The target is a DNA-binding protein: MGKNLDIEKSDLPEKLAKPALRALTGAGIFRLDQLSKLSEAEILKLHGMGPKAVEQIREALAAKGLSFAD

The starting antibody Fv, numbered sequentially along each chain: VH: QVQLVQSGAEVKKPGSSVKVSCKASGGSVPVPLIHWVRQAPGQGLEWIGRINLLLGETNYNQKFKGRATITADKSTSTAYMELSSLRSEDTAVYYCARESQDEILLLDYWGQGTLVTVSS VL: QIQLTQSPSSLSASVGDRVTITCSASSSVDYIYWYQQKPGKAPKAWIYYTDNLESGVPSRFSGSGSGTDYTLTISSLQPEDFATYYCQQYDSSPFTFGGGTKVEIK

Predicted structure:
Amino acid sequence: MGKNLDIEKSDLPEKLAKPALRALTGAGIFRLDQLSKLSEAEILKLHGMGPKAVEQIREALAAKGLSFAD
Amino acid sequence: QVQLVQSGAEVKKPGSSVKVSCKASGGSVPVPLIHWVRQAPGQGLEWIGRINLLLGETNYNQKFKGRATITADKSTSTAYMELSSLRSEDTAVYYCARESQDEILLLDYWGQGTLVTVSS
Amino acid sequence: QIQLTQSPSSLSASVGDRVTITCSASSSVDYIYWYQQKPGKAPKAWIYYTDNLESGVPSRFSGSGSGTDYTLTISSLQPEDFATYYCQQYDSSPFTFGGGTKVEIK
Repeated sequence: MGKNLDIEKSDLPEKLAKPALRALTGAGIFRLDQLSKLSEAEILKLHGMGPKAVEQIREALAAKGLSFAD
Repeated sequence: QVQLVQSGAEVKKPGSSVKVSCKASGGSVPVPLIHWVRQAPGQGLEWIGRINLLLGETNYNQKFKGRATITADKSTSTAYMELSSLRSEDTAVYYCARESQDEILLLDYWGQGTLVTVSS
Repeated sequence: QIQLTQSPSSLSASVGDRVTITCSASSSVDYIYWYQQKPGKAPKAWIYYTDNLESGVPSRFSGSGSGTDYTLTISSLQPEDFATYYCQQYDSSPFTFGGGTKVEIK
């Protein structure tokens, strides 16, 4: 698992603000199925994450039949 | 400032196991990614593996497959590295290091190191 | 796995000398990171993304390179620059280090 491969396999929403994208990738999160293992509260703790980014992720998860963890 | 505090030095016999801890504290945000790196006396740095404290996901240097186990307790922000079936060539200082959240894969804060000595 | 070969393995130079350390990768990499380590201490992040200095790193340090060949340069060596310097690649696991270059002051 290298940096270039992680970026190429990312399915994070294109519309995410840069601070939110950096928060996720800096925490080793590049895919929506990883996010389904985390709660909204856990994600909001990351520096750069805000309610709008969480809403965008929730919508992207739902589009793939996934959801945040409880 | 983020600080990584490791457990104390250990002396072990060949064939035994050692478990080193690394507690992250002092930062205003969680430390999600911890790497383990070792350095034998007078030698260079060797990457052992990485754990994501949020996800529990691990990546290992294949050289250590079957012998190294990296775990975490995210409630205490502590990572652990256990090395089994110890040999004399495992004598080294074992470091934990945080991966920067701003610069991907940059190891920007390092623990003080834990000397593990394997001798008969 | 990608091997990094540092050259020289050690060097001795006078204060004020220009010092160049090389890091050669066995296959092309996007970036090289550099770490400085003083005896008895943990390594410190020094240069990231090939040519960006970490906060607090003196401007006499620079990094350059692309593909397989990378360098760290000290334009005017100072006594506090005595250390071992390691390059590291992050293109593919395992995230290997170079063997190190020990810089000694004459």

Every structure and binding effect here is predicted by computation, not measured in a laboratory.

Q: Heavy P32, in CDR-H1, rests on target A27. Does the heavy P32H mutant retain less affinity than the starting design?

A: No, it is predicted to hold more, and becomes the best design so far. Histidine still meets A27, but the pose shifts, bringing light D30 against target G2 and light Y31 against target M1. The gain may come from that repositioning.

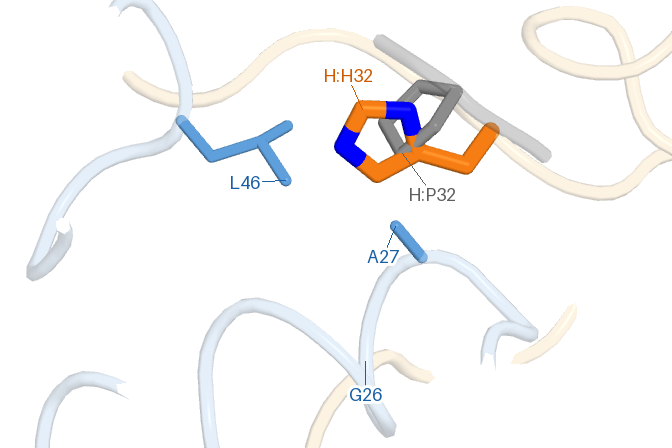
Heavy P32H beside target G26, A27 and L46, with the old side chain gray, the new one orange and target residues blue. Here and below, any dashes link polar atoms that lie close in one sampled model; the text counts only contacts that most of the models share.

Q: Heavy L105, in CDR-H3, has no lasting contact with the target. Does heavy L105G bind more tightly than the best design so far?

A: Yes, modelled binding is tighter, so we keep it. Glycine makes no steady contact either, but light Y90 reaches target N4 while light Y31 leaves M1. Removing bulk may let neighbouring loops settle differently.

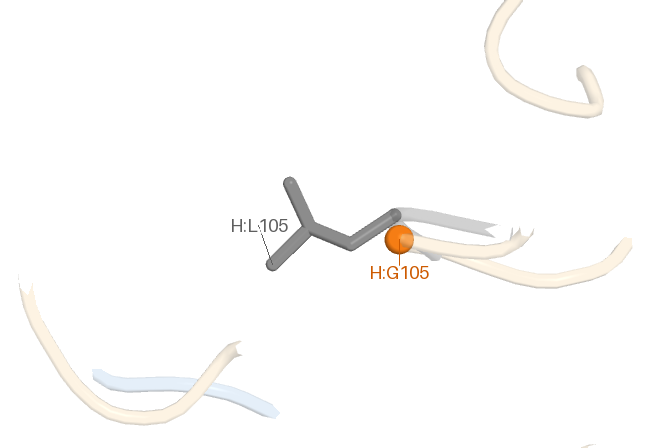
Heavy L105G, with no target residue near enough to draw.

Q: Heavy N52, in CDR-H2, hydrogen-bonds to the backbone of target A27, and light D91, in CDR-L3, grazes target L5. With heavy N52Y and light D91I, would the complex be more or less stable?

A: Far less stable, by prediction, and we drop both. No reliable pose emerges. Tyrosine may be too large to keep asparagine's backbone bond, but either replacement could be responsible.

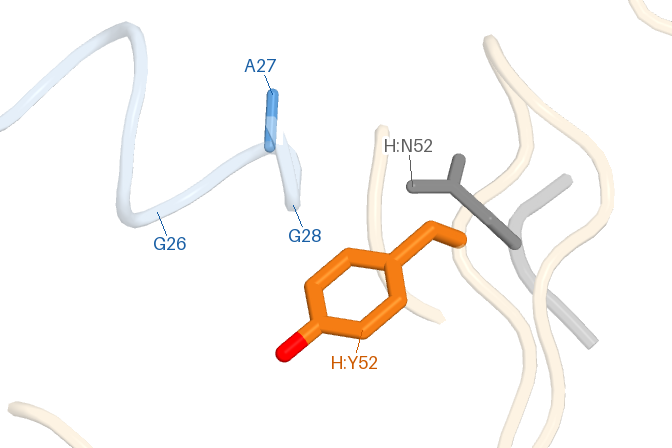
Heavy N52Y with target G26, A27 and G28.

Q: Heavy H32 lies against target A27. Does heavy H32L retain less affinity than the best design so far?

A: Yes, it is predicted to retain less, so histidine stays. Leucine still touches A27 and light Y31 regains target M1, but heavy I104 loses target F30. Position 32 may influence how CDR-H3 sits.

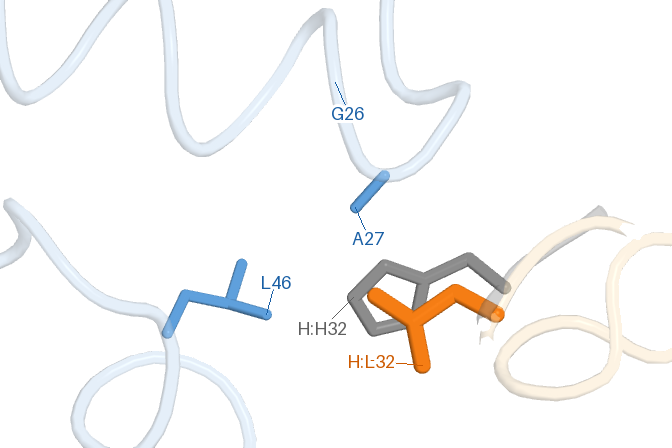
Heavy H32L with target G26, A27 and L46.

Q: Suppose that histidine on target A27 gives way to a smaller polar residue. Does heavy H32N bind more tightly?

A: No; computed binding is weaker, and we leave it. Asparagine keeps A27 and light Y31 regains target M1, but heavy Q101, heavy I104 and light Y90 lose target G26, F30 and N4, respectively. Polarity alone apparently cannot stand in for histidine's ring.

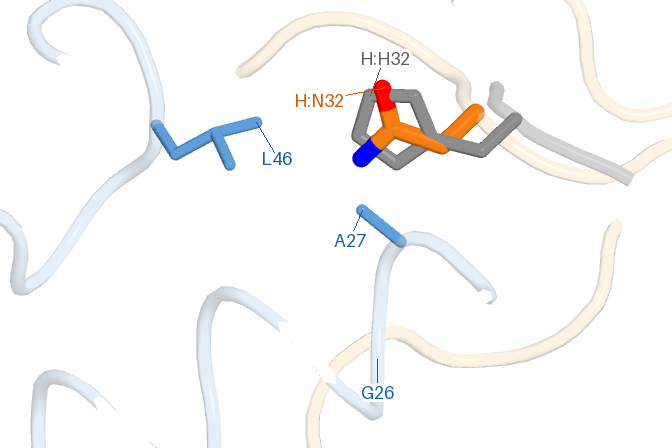
Heavy H32N with target G26, A27 and L46.

Q: Heavy I104, in CDR-H3, nestles against target I7 and F30. If heavy I104T went in, would the complex be more or less stable?

A: Less stable in the model, so isoleucine remains. Threonine holds no steady contact, probably because it is too short and polar for this hydrophobic patch.

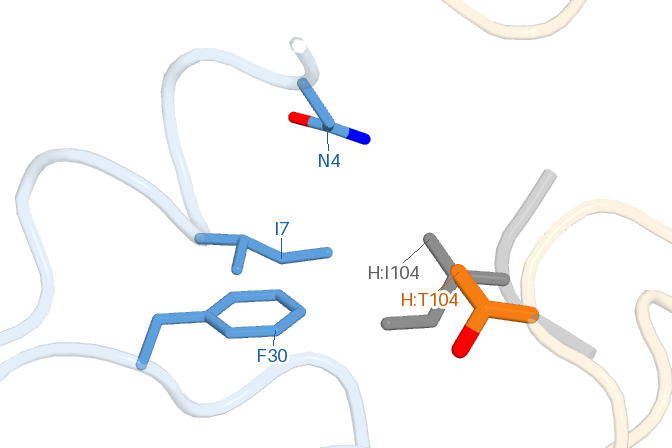
Heavy I104T with target N4, I7 and F30.

Q: In CDR-H2, heavy N52 bonds to the backbone of target A27, and heavy L55 leans on target Q34 and L38. Does a mutant with heavy N52W and L55V retain less affinity?

A: Yes, far less is predicted, and neither is kept. The pose is too uncertain to read. Both mutants with a large ring at heavy 52 fare badly, which suggests crowding, though neither tests that position alone.

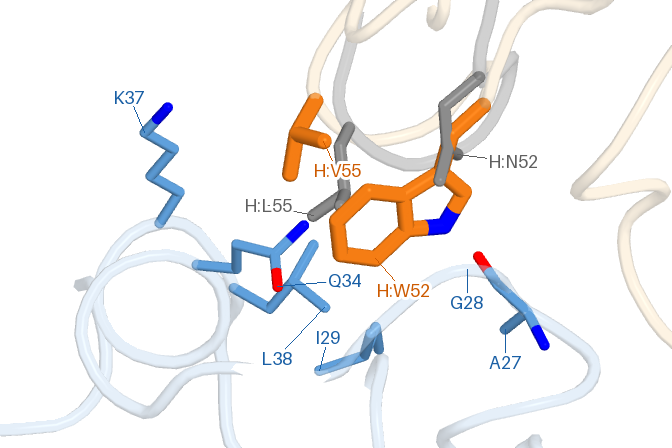
Heavy N52W and L55V with target A27, G28, I29, Q34, K37 and L38.

Q: In CDR-L3, light Y90 rests on target N4, and light D91 brushes target L5. Does a mutant with light Y90T and D91S bind more tightly than the best design so far?

A: Yes, it is expected to bind more tightly, and both go forward. Threonine only skims N4, but serine's backbone hydrogen-bonds to that of L5, and heavy I104 picks up target N4. The backbone pairing may explain the gain, although the replacements cannot be credited separately.

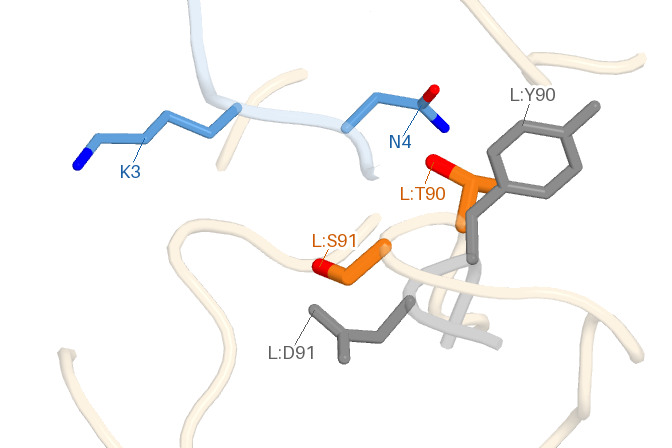
Light D91S and Y90T with target K3 and N4.

Q: Heavy L55 sits on target Q34 and L38, while light T90 and S92 just reach target N4 and L5, respectively. With heavy L55F, light T90R and light S92N, would the complex be more or less stable?

A: Far less stable, as computed, so we discard all three. Phenylalanine spreads over target I29, Q34, K37 and L38, arginine forms a salt bridge with target E8, and asparagine grazes target I7. Heavy L33 and N52 gain target G28, and heavy R50 switches its salt bridge from target D6 to E8. However, heavy E57 loses its packing on Q34 and its salt bridge with K37. Perhaps the larger ring displaces it, at a cost the new contacts cannot repay.

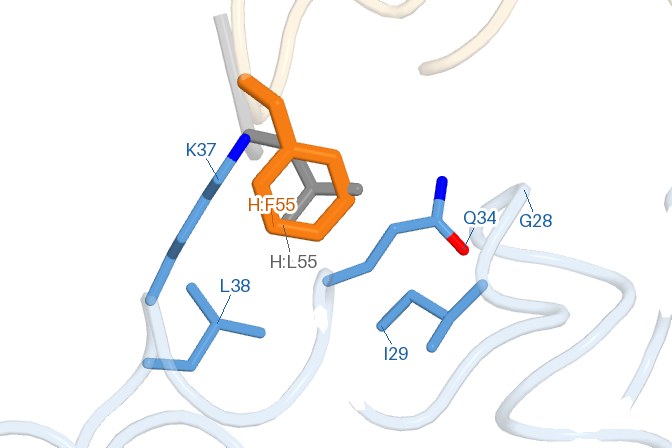
Heavy L55F with target G28, I29, Q34, K37 and L38.

Q: Heavy V29 in CDR-H1 and light P94 in CDR-L3 lack steady contacts, and light T90 skims target N4. Does a mutant with heavy V29S, light T90Y and light P94T retain less affinity?

A: No, it is predicted to hold more, and all three are carried forward. The pose shifts, and the restored tyrosine lies on target I7 and E8, hydrogen-bonding to E8. Light Y31 trades target G2 for I7 and a hydrogen bond to D6, light Y49 meets target K3, and heavy R50 loses its salt bridge with D6. The serine and threonine make no steady contact, but may help by altering their loops.

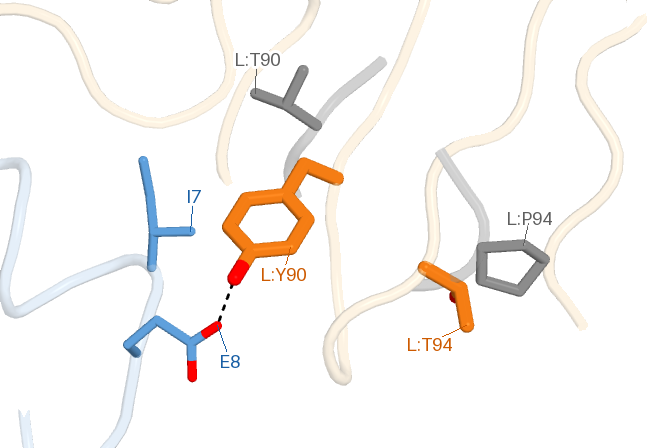
Light T90Y and P94T with target I7 and E8.

Q: Heavy S29 has no regular partner on the target, and heavy Q101, in CDR-H3, covers target G26. Does a mutant with heavy S29V and Q101E bind more tightly?

A: No; predicted binding is weaker, and we keep neither. Valine brushes target H47 and glutamate stays on G26, while light Y31 and Y49 lose their hydrogen bonds to target D6 and N4. An unpaired charge beside G26 could be costly, but the valine may matter too.

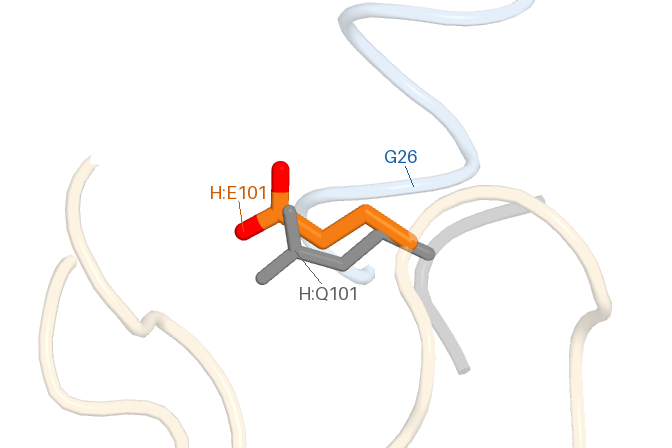
Heavy Q101E with target G26.

Q: Light S93, in CDR-L3, makes glancing contact with target E8. If light S93Y went in, would the complex be more or less stable?

A: Less stable in the model, so serine stays. Tyrosine lies on target D6 and hydrogen-bonds to target R31, and light Y90 gains a bond to D6. But the pose shifts, heavy I104 loses target N4, and light Y31 loses its D6 bond and I7 packing. Accommodating the ring seems to disturb more useful contacts.

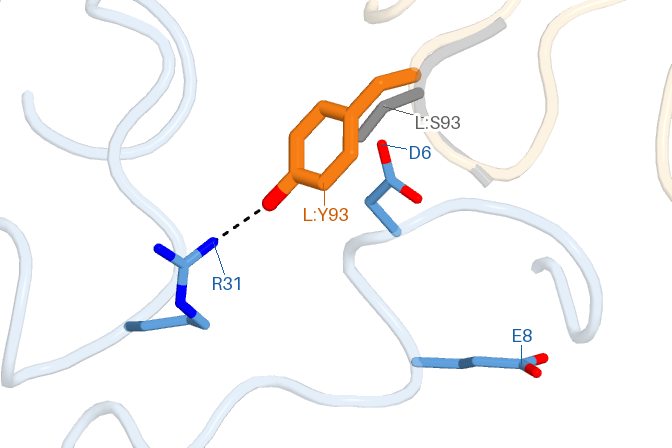
Light S93Y with target D6, E8 and R31.

Q: Heavy H32 still rests on target A27, though the light chain now meets the target differently. Does heavy H32L retain less affinity in this setting?

A: Yes, again less is predicted, and histidine stays. Leucine keeps A27 and nothing else is lost, so the contacts do not explain the drop.

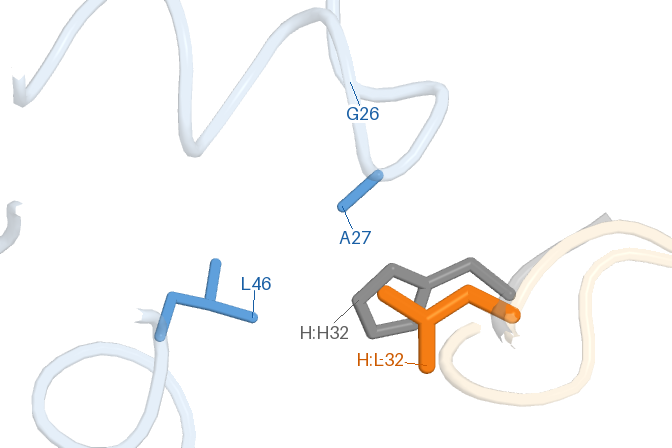
Heavy H32L with target G26, A27 and L46.

Q: Light Y49, in CDR-L2, lies against target K3 and I7 and hydrogen-bonds to target N4. Does light Y49W bind more tightly than the best design so far?

A: No, computed binding is essentially unchanged, and we stay with tyrosine. Tryptophan keeps the packing but loses the bond, while heavy I104 gains a backbone hydrogen bond with N4. These changes may cancel.

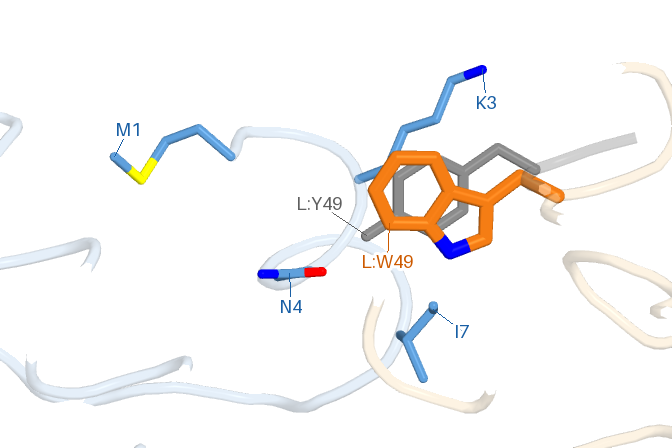
Light Y49W with target M1, K3, N4 and I7.

Q: Light S93 still grazes target E8. With light S93A, would the complex be more or less stable?

A: About equally stable, by prediction, so serine remains. Alanine grazes E8 too, suggesting that the hydroxyl contributes little.

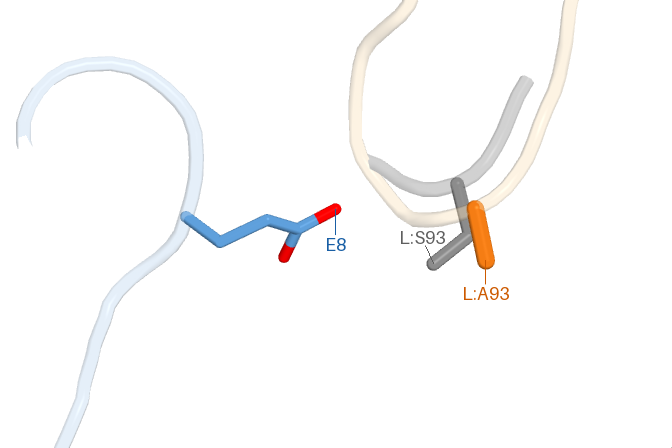
Light S93A with target E8.

The best design overall carries heavy V29S, P32H and L105G with light D91S and P94T, and is predicted to bind far better than the start, with a confidently modelled interface: VH: QVQLVQSGAEVKKPGSSVKVSCKASGGSSPVHLIHWVRQAPGQGLEWIGRINLLLGETNYNQKFKGRATITADKSTSTAYMELSSLRSEDTAVYYCARESQDEIGLLDYWGQGTLVTVSS VL: QIQLTQSPSSLSASVGDRVTITCSASSSVDYIYWYQQKPGKAPKAWIYYTDNLESGVPSRFSGSGSGTDYTLTISSLQPEDFATYYCQQYSSSTFTFGGGTKVEIK

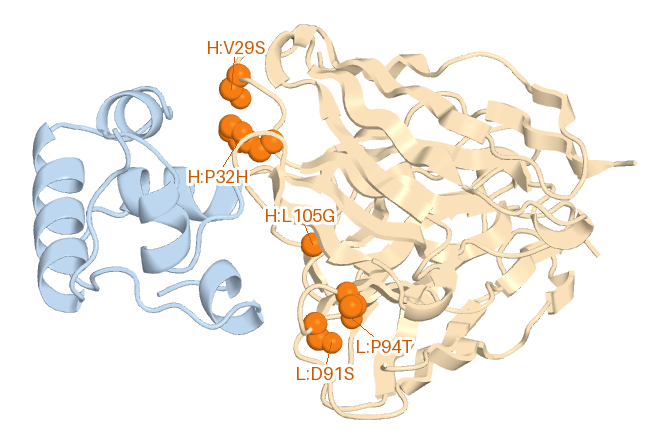
The final complex, with the target pale blue, the binder pale orange and side chains that differ from the start as orange spheres.

So what does this target want? The predictions favor a hydrophobic side chain at heavy 104 against target I7 and F30, and aromatic residues along target K3 to E8: tyrosines at light 31 and 90, and tyrosine or tryptophan at light 49. Around target G26 and A27, they favor histidine at heavy 32 and, less certainly, compact asparagine at heavy 52 and neutral glutamine at heavy 101. Heavy L54 and L55 cover target L38, while heavy E57 and K74 supply opposite charges to target K37 and E42.

Small residues appear to suit heavy 105 and light 91 and 93. The predictions advise against leucine or asparagine at heavy 32, threonine at heavy 104 and tyrosine at light 93, and probably against large rings at heavy 52 and 55, though those appear only alongside other replacements. Judge each new contact by what it displaces.